Side-chain replacements in a nanobody designed against thioredoxin

The target was thioredoxin from Paenibacillus aquistagni: MNEVSGEQVKAALREGTVLPLMDALYVYSPFCGTCRLAERLLEVVNESLPDCRLMKLNIMRHPDLAAQLRIKSVPCVIKWHSSHPEKQSKYIYAMHSVTHLYEELQGRFDQ

The starting nanobody, numbered sequentially rather than by an antibody scheme, was: DVQLQASGGGSVQAGGSLRLSCVASQNVSSFELLGWYRQVPGSQRERVALIIGKRTNYAGSVEGRFTISRDNAKNSIYLQMNNLKPEDSAVYYCRAWKDEFYWGQGTQVTVSS

Backbone model:
């Protein structure tokens, strides 16, 4: 899973260019106890979905970006709507299993 | 501990077929991910076909030619490879996920033109 900087994400949000950058974003903190397991599961899913550009973001030094992304907690995966990413996005907080995350991330989010 | 034993590799002419088998030491229904990867010398292992939950997933280069299946009674997964091409020549590995990844030993597939 490739890491994206907070500045890249801020620029993409401002310019409406999220989809050229990524299809989904895993948001984590190094102080998050459950984020280690979440990352293990997401690495498995990422390996299984080459058509989904899943990036990761360390939110630790970006409290303003957490508000802009409307993130309530970490770990979180944001999946962007394929046609209207700035208006609609899907938030995944439940890191239950590889199967669950695969189902949430496979295909396009069109609704 | 999980052990996976792959078999069924061999030499075949282009256009031919092979069926790979992988026997698990535990019930294959307990794994979230089961599948096949392949490796050409000097390259990383690449995904060929996966079973994840109720879904199957194929690499684009094999879709329509390869079929992954599972037989819970025999604790086995299979890869039916039809219309084989020289670019399908590789070492094939089975893989499983249950809280950790497990790999089988490789089985060589050689497709001659």
């Amino acid at each position: 899973m490739n890491e994206v900087s907070g500045e890249q994400v801020k620029a993409a949000l401002r310019e409406g260019t999220v989809l050229p950058l990524m299809d989904a974003l895993y948001v984590y903190s190094p102080f998050c106890g459950t984020c280690r397991l979440a990352e293990r599961l997401l690495e498995v899913v990422n390996e299984s979905l080459p058509d989904c550009r899943l990036m990761k973001l360390n939110i630790m030094r970006h409290p303003d970006l957490a508000a802009q992304l409307r993130i309530k907690s970490v770990p979180c995966v944001i999946k962007w709507h394929s046609s209207h990413p700035e208006k609609q996005s899907k938030y995944i907080y439940a890191m239950h299993s590889v199967t669950h995350l695969y189902e949430e991330l496979q295909g396009r989010f069109d609704q | 501990d999980v052990q996976l034993q792959a078999s069924g590799g061999g030499s075949v002419q282009a256009g031919g077929s092979l069926r790979l088998s992988c026997v698990a030491s535990q019930n294959v229904s307990s794994f979230e991910l089961l599948g096949w990867y392949r490796q050409v010398p000097g390259s990383q292992r690449e995904r060929v076909a996966l079973i994840i939950g109720k879904r199957t997933n194929y690499a684009g280069s094999v879709e329509g030619r390869f079929t992954i299946s599972r037989d819970n009674a025999k604790n086995s997964i299979y890869l039916q490879m039809n219309n084989l091409k020289p670019e399908d020549s590789a070492v094939y590995y089975c893989r499983a996920w249950k809280d950790e990844f497990y790999w089988g030993q490789g089985t060589q597939v050689t497709v001659s033109s």

All structures, and all judgments of whether binding rose, fell or held, were computed rather than measured.

Trial 1 made three replacements in the nanobody's CDR2: Leu50 to Met, Ile52 to Tyr and Arg55 to Leu. Leu50 had rested against target Ser48 and Ile52 against target Tyr102, while Arg55 had lain along target Tyr102, Glu103 and Gln106, forming a salt bridge with Glu103. Predicted binding suffered greatly, and the starting design remained the parent sequence. The variant could not be placed reliably on the target. Crowding at position 52 and loss of polarity at 55 were both possible causes.

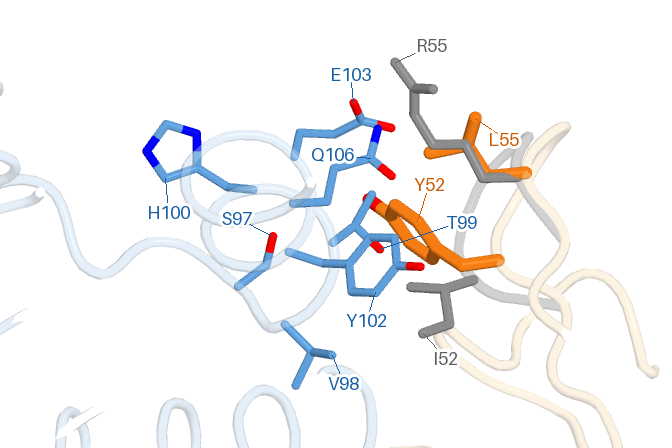
Ile52 to Tyr and Arg55 to Leu, overlaid on the parent's pose near target Tyr102, Glu103 and Gln106, with old side chains gray, new ones orange and target residues blue. Only one of the repeated predictions is pictured each time, with dashes for its possible hydrogen bonds; the discussion ignores those that don't recur across predictions.

Trial 2 changed Arg95 to Phe in CDR3, where the arginine had formed a salt bridge with target Glu47. Computed binding worsened sharply, and the replacement was dropped. No dependable complex emerged. Phenylalanine offers a carboxylate neither an opposite charge nor a hydrogen-bond donor, so Glu47 had probably lost an important partner.

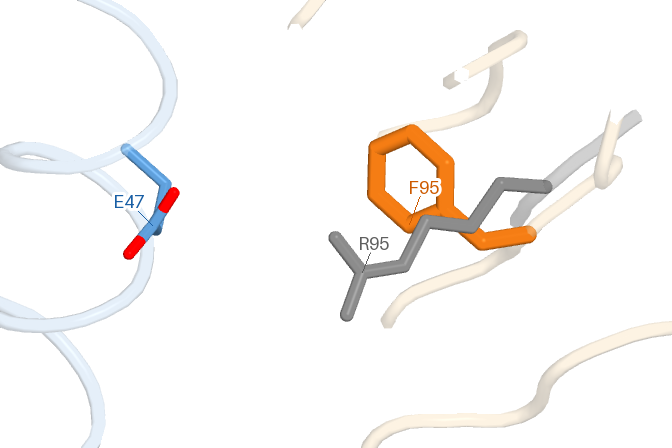
Arg95 to Phe beside target Glu47.

Trial 3 changed Arg55 to Lys, at the CDR2 position that met target Tyr102, Glu103 and Gln106. This was predicted to leave binding about the same, and the parent sequence kept its arginine. Lysine still lay against Tyr102 and Gln106, but had a hydrogen bond to Gln106 in place of the salt bridge to Glu103. That bridge was apparently dispensable when another polar contact was available.

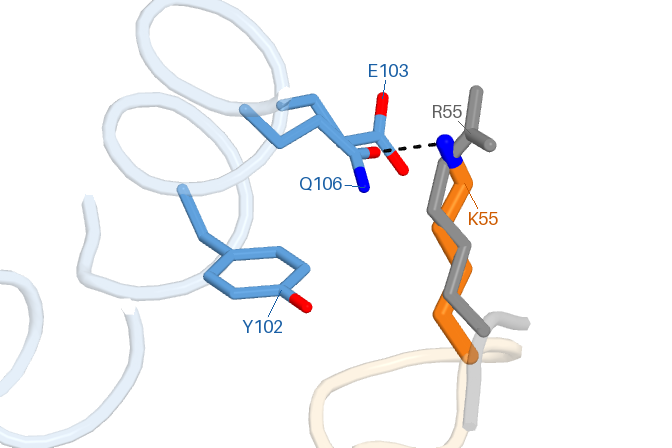
Arg55 to Lys with target Tyr102, Glu103 and Gln106.

Trial 4 combined Ile52 to Leu, next to target Tyr102, with Arg95 to Tyr, at the salt bridge to target Glu47. The modelling indicated severely impaired binding, and neither was kept. The variant's position on the target was uncertain. Losing Arg95 could have been enough, as in trial 2, so little was learned about leucine at 52.

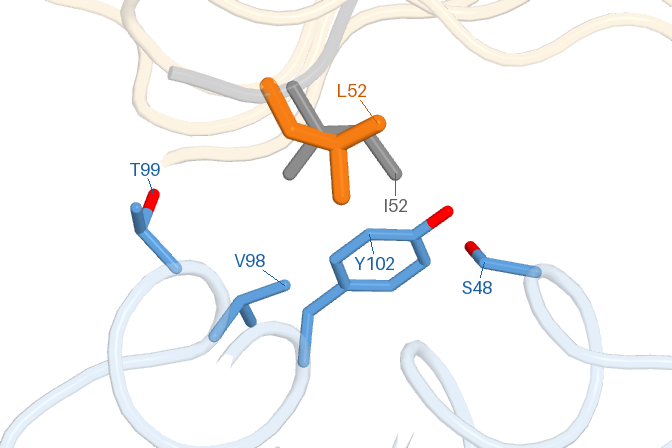
Ile52 to Leu among target Ser48, Val98, Thr99 and Tyr102.

Trial 5 examined Glu32 to Tyr in CDR1 and Arg55 to Tyr in CDR2. Glu32 had hydrogen-bonded to target Ser97 and Thr99 and to the backbone of Val98 and Thr99; Arg55 had paired with target Glu103. Expected binding was diminished, and the parent sequence stood. No trustworthy arrangement was found. A carboxylate suits the exposed backbone NH groups at the start of a helix, as here, and tyrosine probably could not imitate it, although the change at 55 may also have contributed.

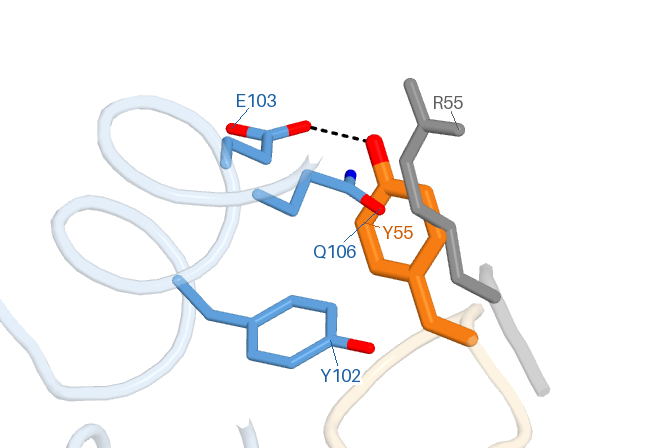
Arg55 to Tyr with target Tyr102, Glu103 and Gln106.

Trial 6 introduced Leu33 to Tyr, Ile52 to Thr and Arg55 to Ser. Leu33, in CDR1, had only grazed target Val44 and Ser48, whereas the other two had both leaned on target Tyr102. The variant's predicted affinity decreased steeply, and it was discarded. Its binding mode was unresolved. Two smaller, hydroxyl-bearing side chains may have left Tyr102 poorly covered, or the new ring at 33 may have fitted badly.

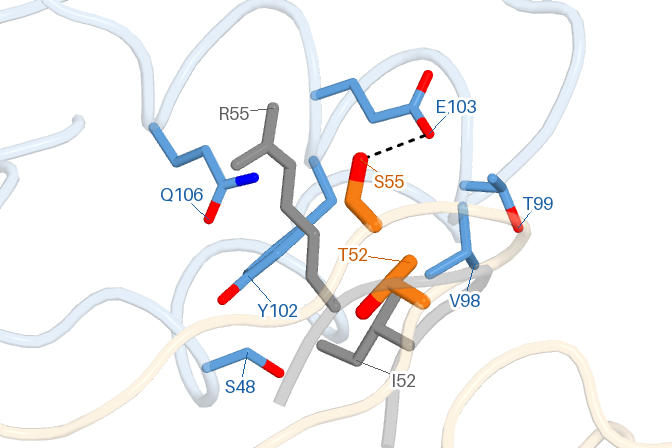
Ile52 to Thr and Arg55 to Ser near target Tyr102, Glu103 and Gln106.

Trial 7 changed Leu50 to Tyr, at the CDR2 contact with target Ser48. Binding suffered in the prediction, and leucine stayed. The variant had no well-defined placement, but because the replacement was made alone, it suggested that the space against this target helix suited leucine better than a large, rigid ring.

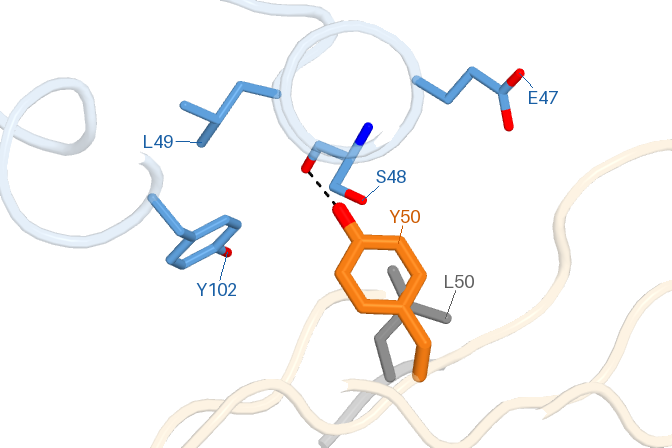
Leu50 to Tyr near target Glu47, Ser48, Leu49 and Tyr102.

Trial 8 brought together Glu32 to Leu, Arg55 to Leu and Arg95 to Asn. The old residues had bonded to target Ser97 through Thr99, to Glu103 and to Glu47, respectively. Computed binding worsened greatly, and all three replacements were rejected. No convincing complex formed in the model. Charged groups had vanished from separate parts of the interface at once, so their individual costs could not be distinguished.

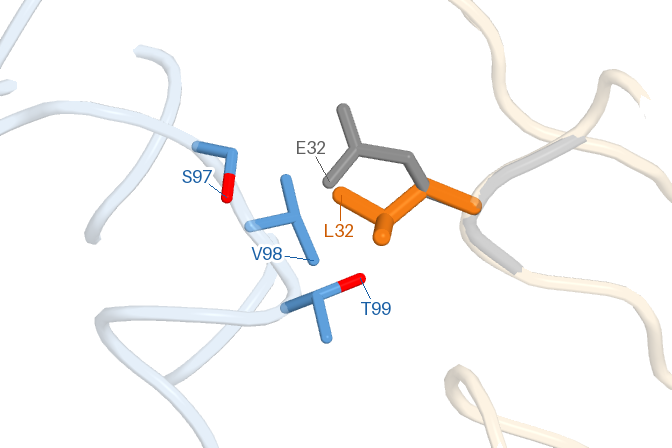
Glu32 to Leu, overlaid on the parent's pose beside target Ser97, Val98 and Thr99.

Trial 9 changed Arg55 to His, again at the contact with target Tyr102, Glu103 and Gln106. This was predicted to raise binding greatly, and the variant became the parent sequence. Histidine sat against Tyr102 and Glu103 and hydrogen-bonded to Glu103. Its compact polar ring may have served both neighbors with less loss of flexibility than arginine or lysine. Together with trial 3, this suggested that fit mattered more here than a full positive charge.

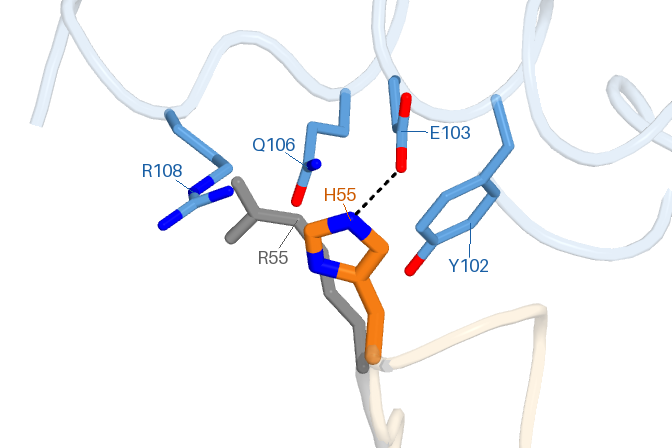
Arg55 to His with target Tyr102, Glu103, Gln106 and Arg108.

Trial 10 made Glu32 to Gly, Gly53 to Ile and Asp99 to Gly. Besides its hydrogen bonds, Glu32 now rested on target Val98. Gly53 in CDR2 had brushed target Thr99, and the backbone of Asp99 in CDR3 had hydrogen-bonded to target Arg40. The calculation gave badly impaired binding, so the His55 parent was retained. The variant could not be positioned with confidence. Glycine at 32 removed the bonding carboxylate, and moving glycines into and out of loops may also have altered their shapes.

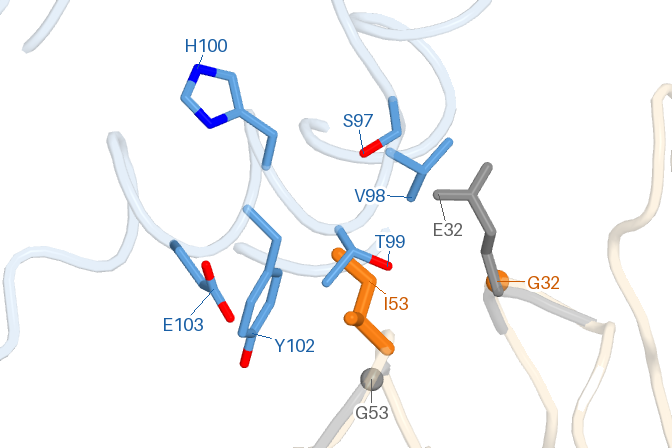
Glu32 to Gly and Gly53 to Ile, overlaid on the parent's pose near target Ser97, Val98 and Thr99.

Trial 11 examined Glu32 to Phe and Ile52 to Tyr, whose old side chains had met target Ser97 through Thr99 and target Tyr102, respectively. Modelled binding was much diminished, and neither replacement was adopted. No reliable structure of the complex was obtained. Phenylalanine could not reproduce the glutamate's hydrogen bonds, and tyrosine may have been too large for position 52.

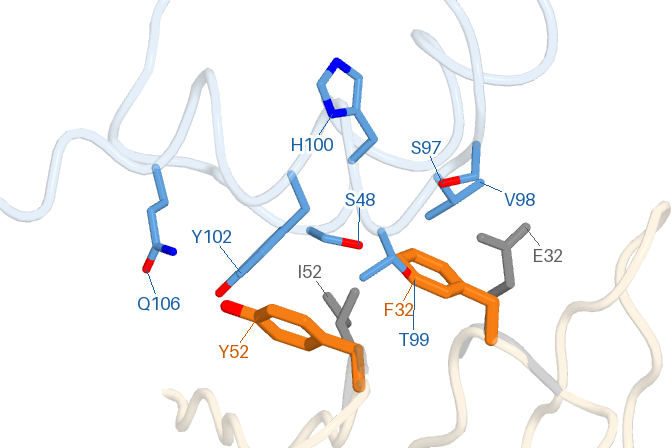
Glu32 to Phe and Ile52 to Tyr, overlaid on the parent's pose near target Ser97, Val98, Thr99 and Tyr102.

Trial 12 combined Leu50 to Phe, Arg95 to Pro and Glu100 to Tyr. Leu50 had contacted target Ser48, Arg95 had paired with target Glu47, and Glu100 in CDR3 had just reached target Arg40. Predicted affinity decreased sharply, and the parent sequence was unchanged. The docking was again uncertain. A ring at 50 and the loss of Arg95 had each been unfavorable alone, so the effect of tyrosine at 100 remained unknown.

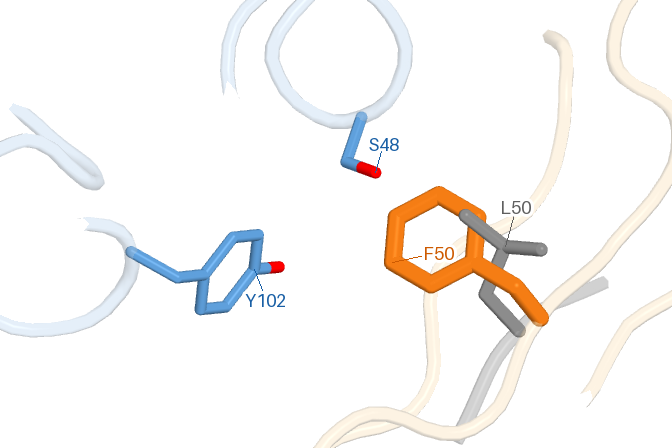
Leu50 to Phe with target Ser48 and Tyr102.

Trial 13 paired Leu33 to Glu with Phe101 to Tyr. Leu33 had lightly touched target Val44 and Ser48, and Phe101 in CDR3 had lain against Val44. Predicted binding suffered, and the pair was set aside. Yet Glu33 gained a hydrogen bond to Ser48, Tyr101 kept the Val44 contact, and the nanobody's His55 gained a hydrogen bond to target Gln106. These contacts did not explain the decline. One possibility was the cost of burying a charge near hydrophobic Val44.

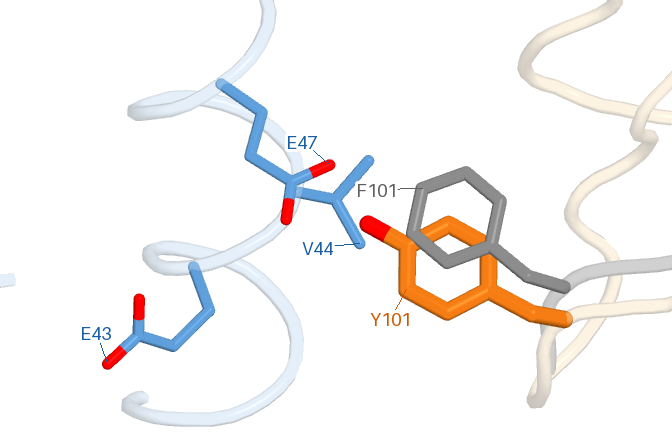
Phe101 to Tyr with target Glu43, Val44 and Glu47.

Trial 14 made Leu33 to Phe, at the slight contact with target Val44 and Ser48, and Asp99 to Ser, at the backbone hydrogen bond to target Arg40. Computed binding worsened markedly, and neither was carried forward. Phe33 pressed against Val44, but Ser99 only skimmed Arg40, without the hydrogen bond. Losing the negative charge near Arg40 may have loosened the loop, or the ring at 33 may have strained the fit.

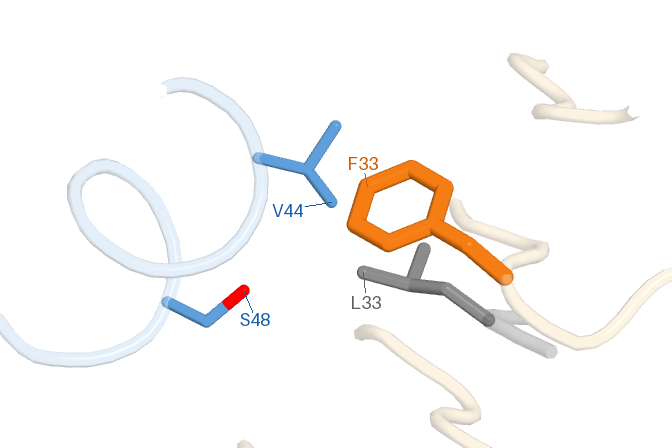
Leu33 to Phe with target Val44 and Ser48.

Trial 15 changed Ile52 to Arg, where the isoleucine had rested against target Tyr102. This was expected to lower binding greatly, and it was not kept. The model settled on no clear orientation. A long, charged side chain probably could not be accommodated where a compact hydrophobic one had been.

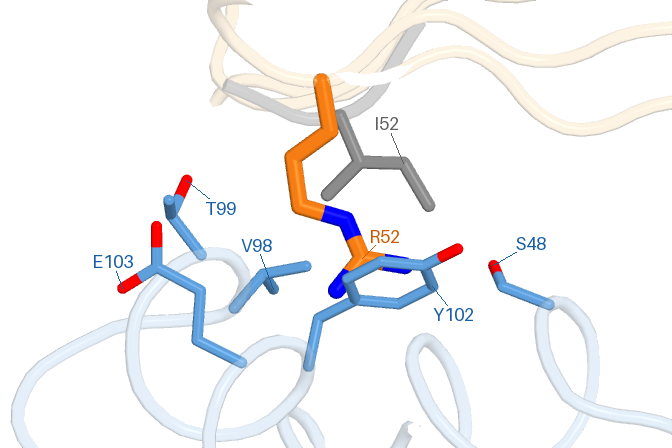
Ile52 to Arg, overlaid on the parent's pose near target Val98, Thr99, Tyr102 and Glu103.

Trial 16 combined Leu33 to Val and Ile52 to Val, at the light contact with target Val44 and Ser48 and the contact with target Tyr102. The prediction was improved binding, and both joined His55 in the parent sequence. Val33 lightly touched Val44, Ser48 and now target Val98, while Val52 stayed against Tyr102. His55 gained contact with target Gln106, including a hydrogen bond. Slightly smaller hydrophobic side chains may have let the surfaces settle together, though neither replacement was tested alone.

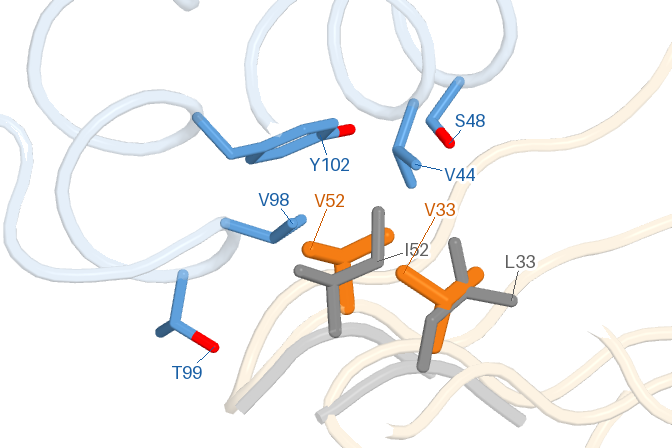
Ile52 to Val and Leu33 to Val among target Val44, Ser48, Val98, Thr99 and Tyr102.

Trial 17 examined Lys54 to Arg in CDR2, with Lys98 to Arg and Phe101 to Tyr in CDR3. Neither lysine had held a lasting contact with the target, while Phe101 had rested on target Val44. Modelled binding was enhanced, and all three were kept. Arg54 formed a salt bridge with target Glu103, Arg98 still had no persistent partner, and Tyr101 remained against Val44. The nanobody's framework Tyr37 also settled against target Glu47. The new bridge was a plausible cause, but was not isolated. Tyr101 had also appeared in the poorer variant of trial 13, so its own effect was unclear.

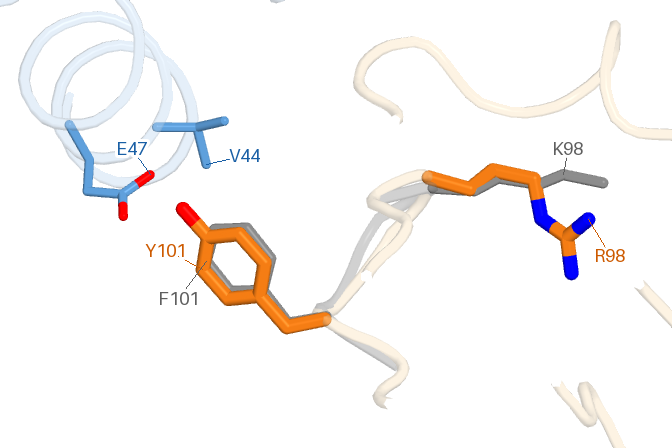
Phe101 to Tyr and Lys98 to Arg, shown with target Val44 and Glu47.

The best design overall came from trial 17. It carried Val33, Val52, Arg54, His55, Arg98 and Tyr101, had a confidently modelled interface, and was predicted to bind far better than the starting nanobody. Its sequence was: DVQLQASGGGSVQAGGSLRLSCVASQNVSSFEVLGWYRQVPGSQRERVALIVGRHTNYAGSVEGRFTISRDNAKNSIYLQMNNLKPEDSAVYYCRAWRDEYYWGQGTQVTVSS

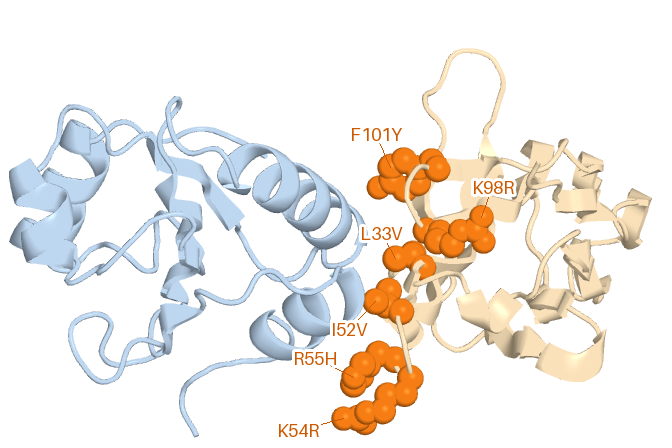
The final complex, with the target pale blue, the nanobody pale orange and side chains that differ from the start as orange spheres.

The predictions favored a binder with polar partners at several points along the target's helices. Target Glu47 was best served by Arg95, and every variant lacking that arginine fared far worse. Target Ser97 through Thr99 appeared to want the carboxylate of Glu32, although it was only ever replaced alongside other residues. Around target Tyr102 and Glu103, the preference was for a compact hydrophobic residue at 52 and histidine at 55, the clearest single gain, with Arg54 supplying a salt bridge.

The favored design also had leucine at 50 against target Ser48, a small hydrophobic residue at 33, and aromatic residues at 97 and 101 over target Val44, with Trp97 also reaching target Leu41 and Val98. The nanobody's Tyr37 bonded to target Glu47, its Asn57 bonded to target Ser48 and Tyr102, and its Arg47 lay against target Pro50, but these three, like Trp97, were never varied. The predictions argued against removing the charges at 32 and 95, placing an aromatic ring at 50, or putting a long charged residue at 52. Less directly, they discouraged rings at 33 and 52, an acid at 33, and replacing the nanobody's Asp99.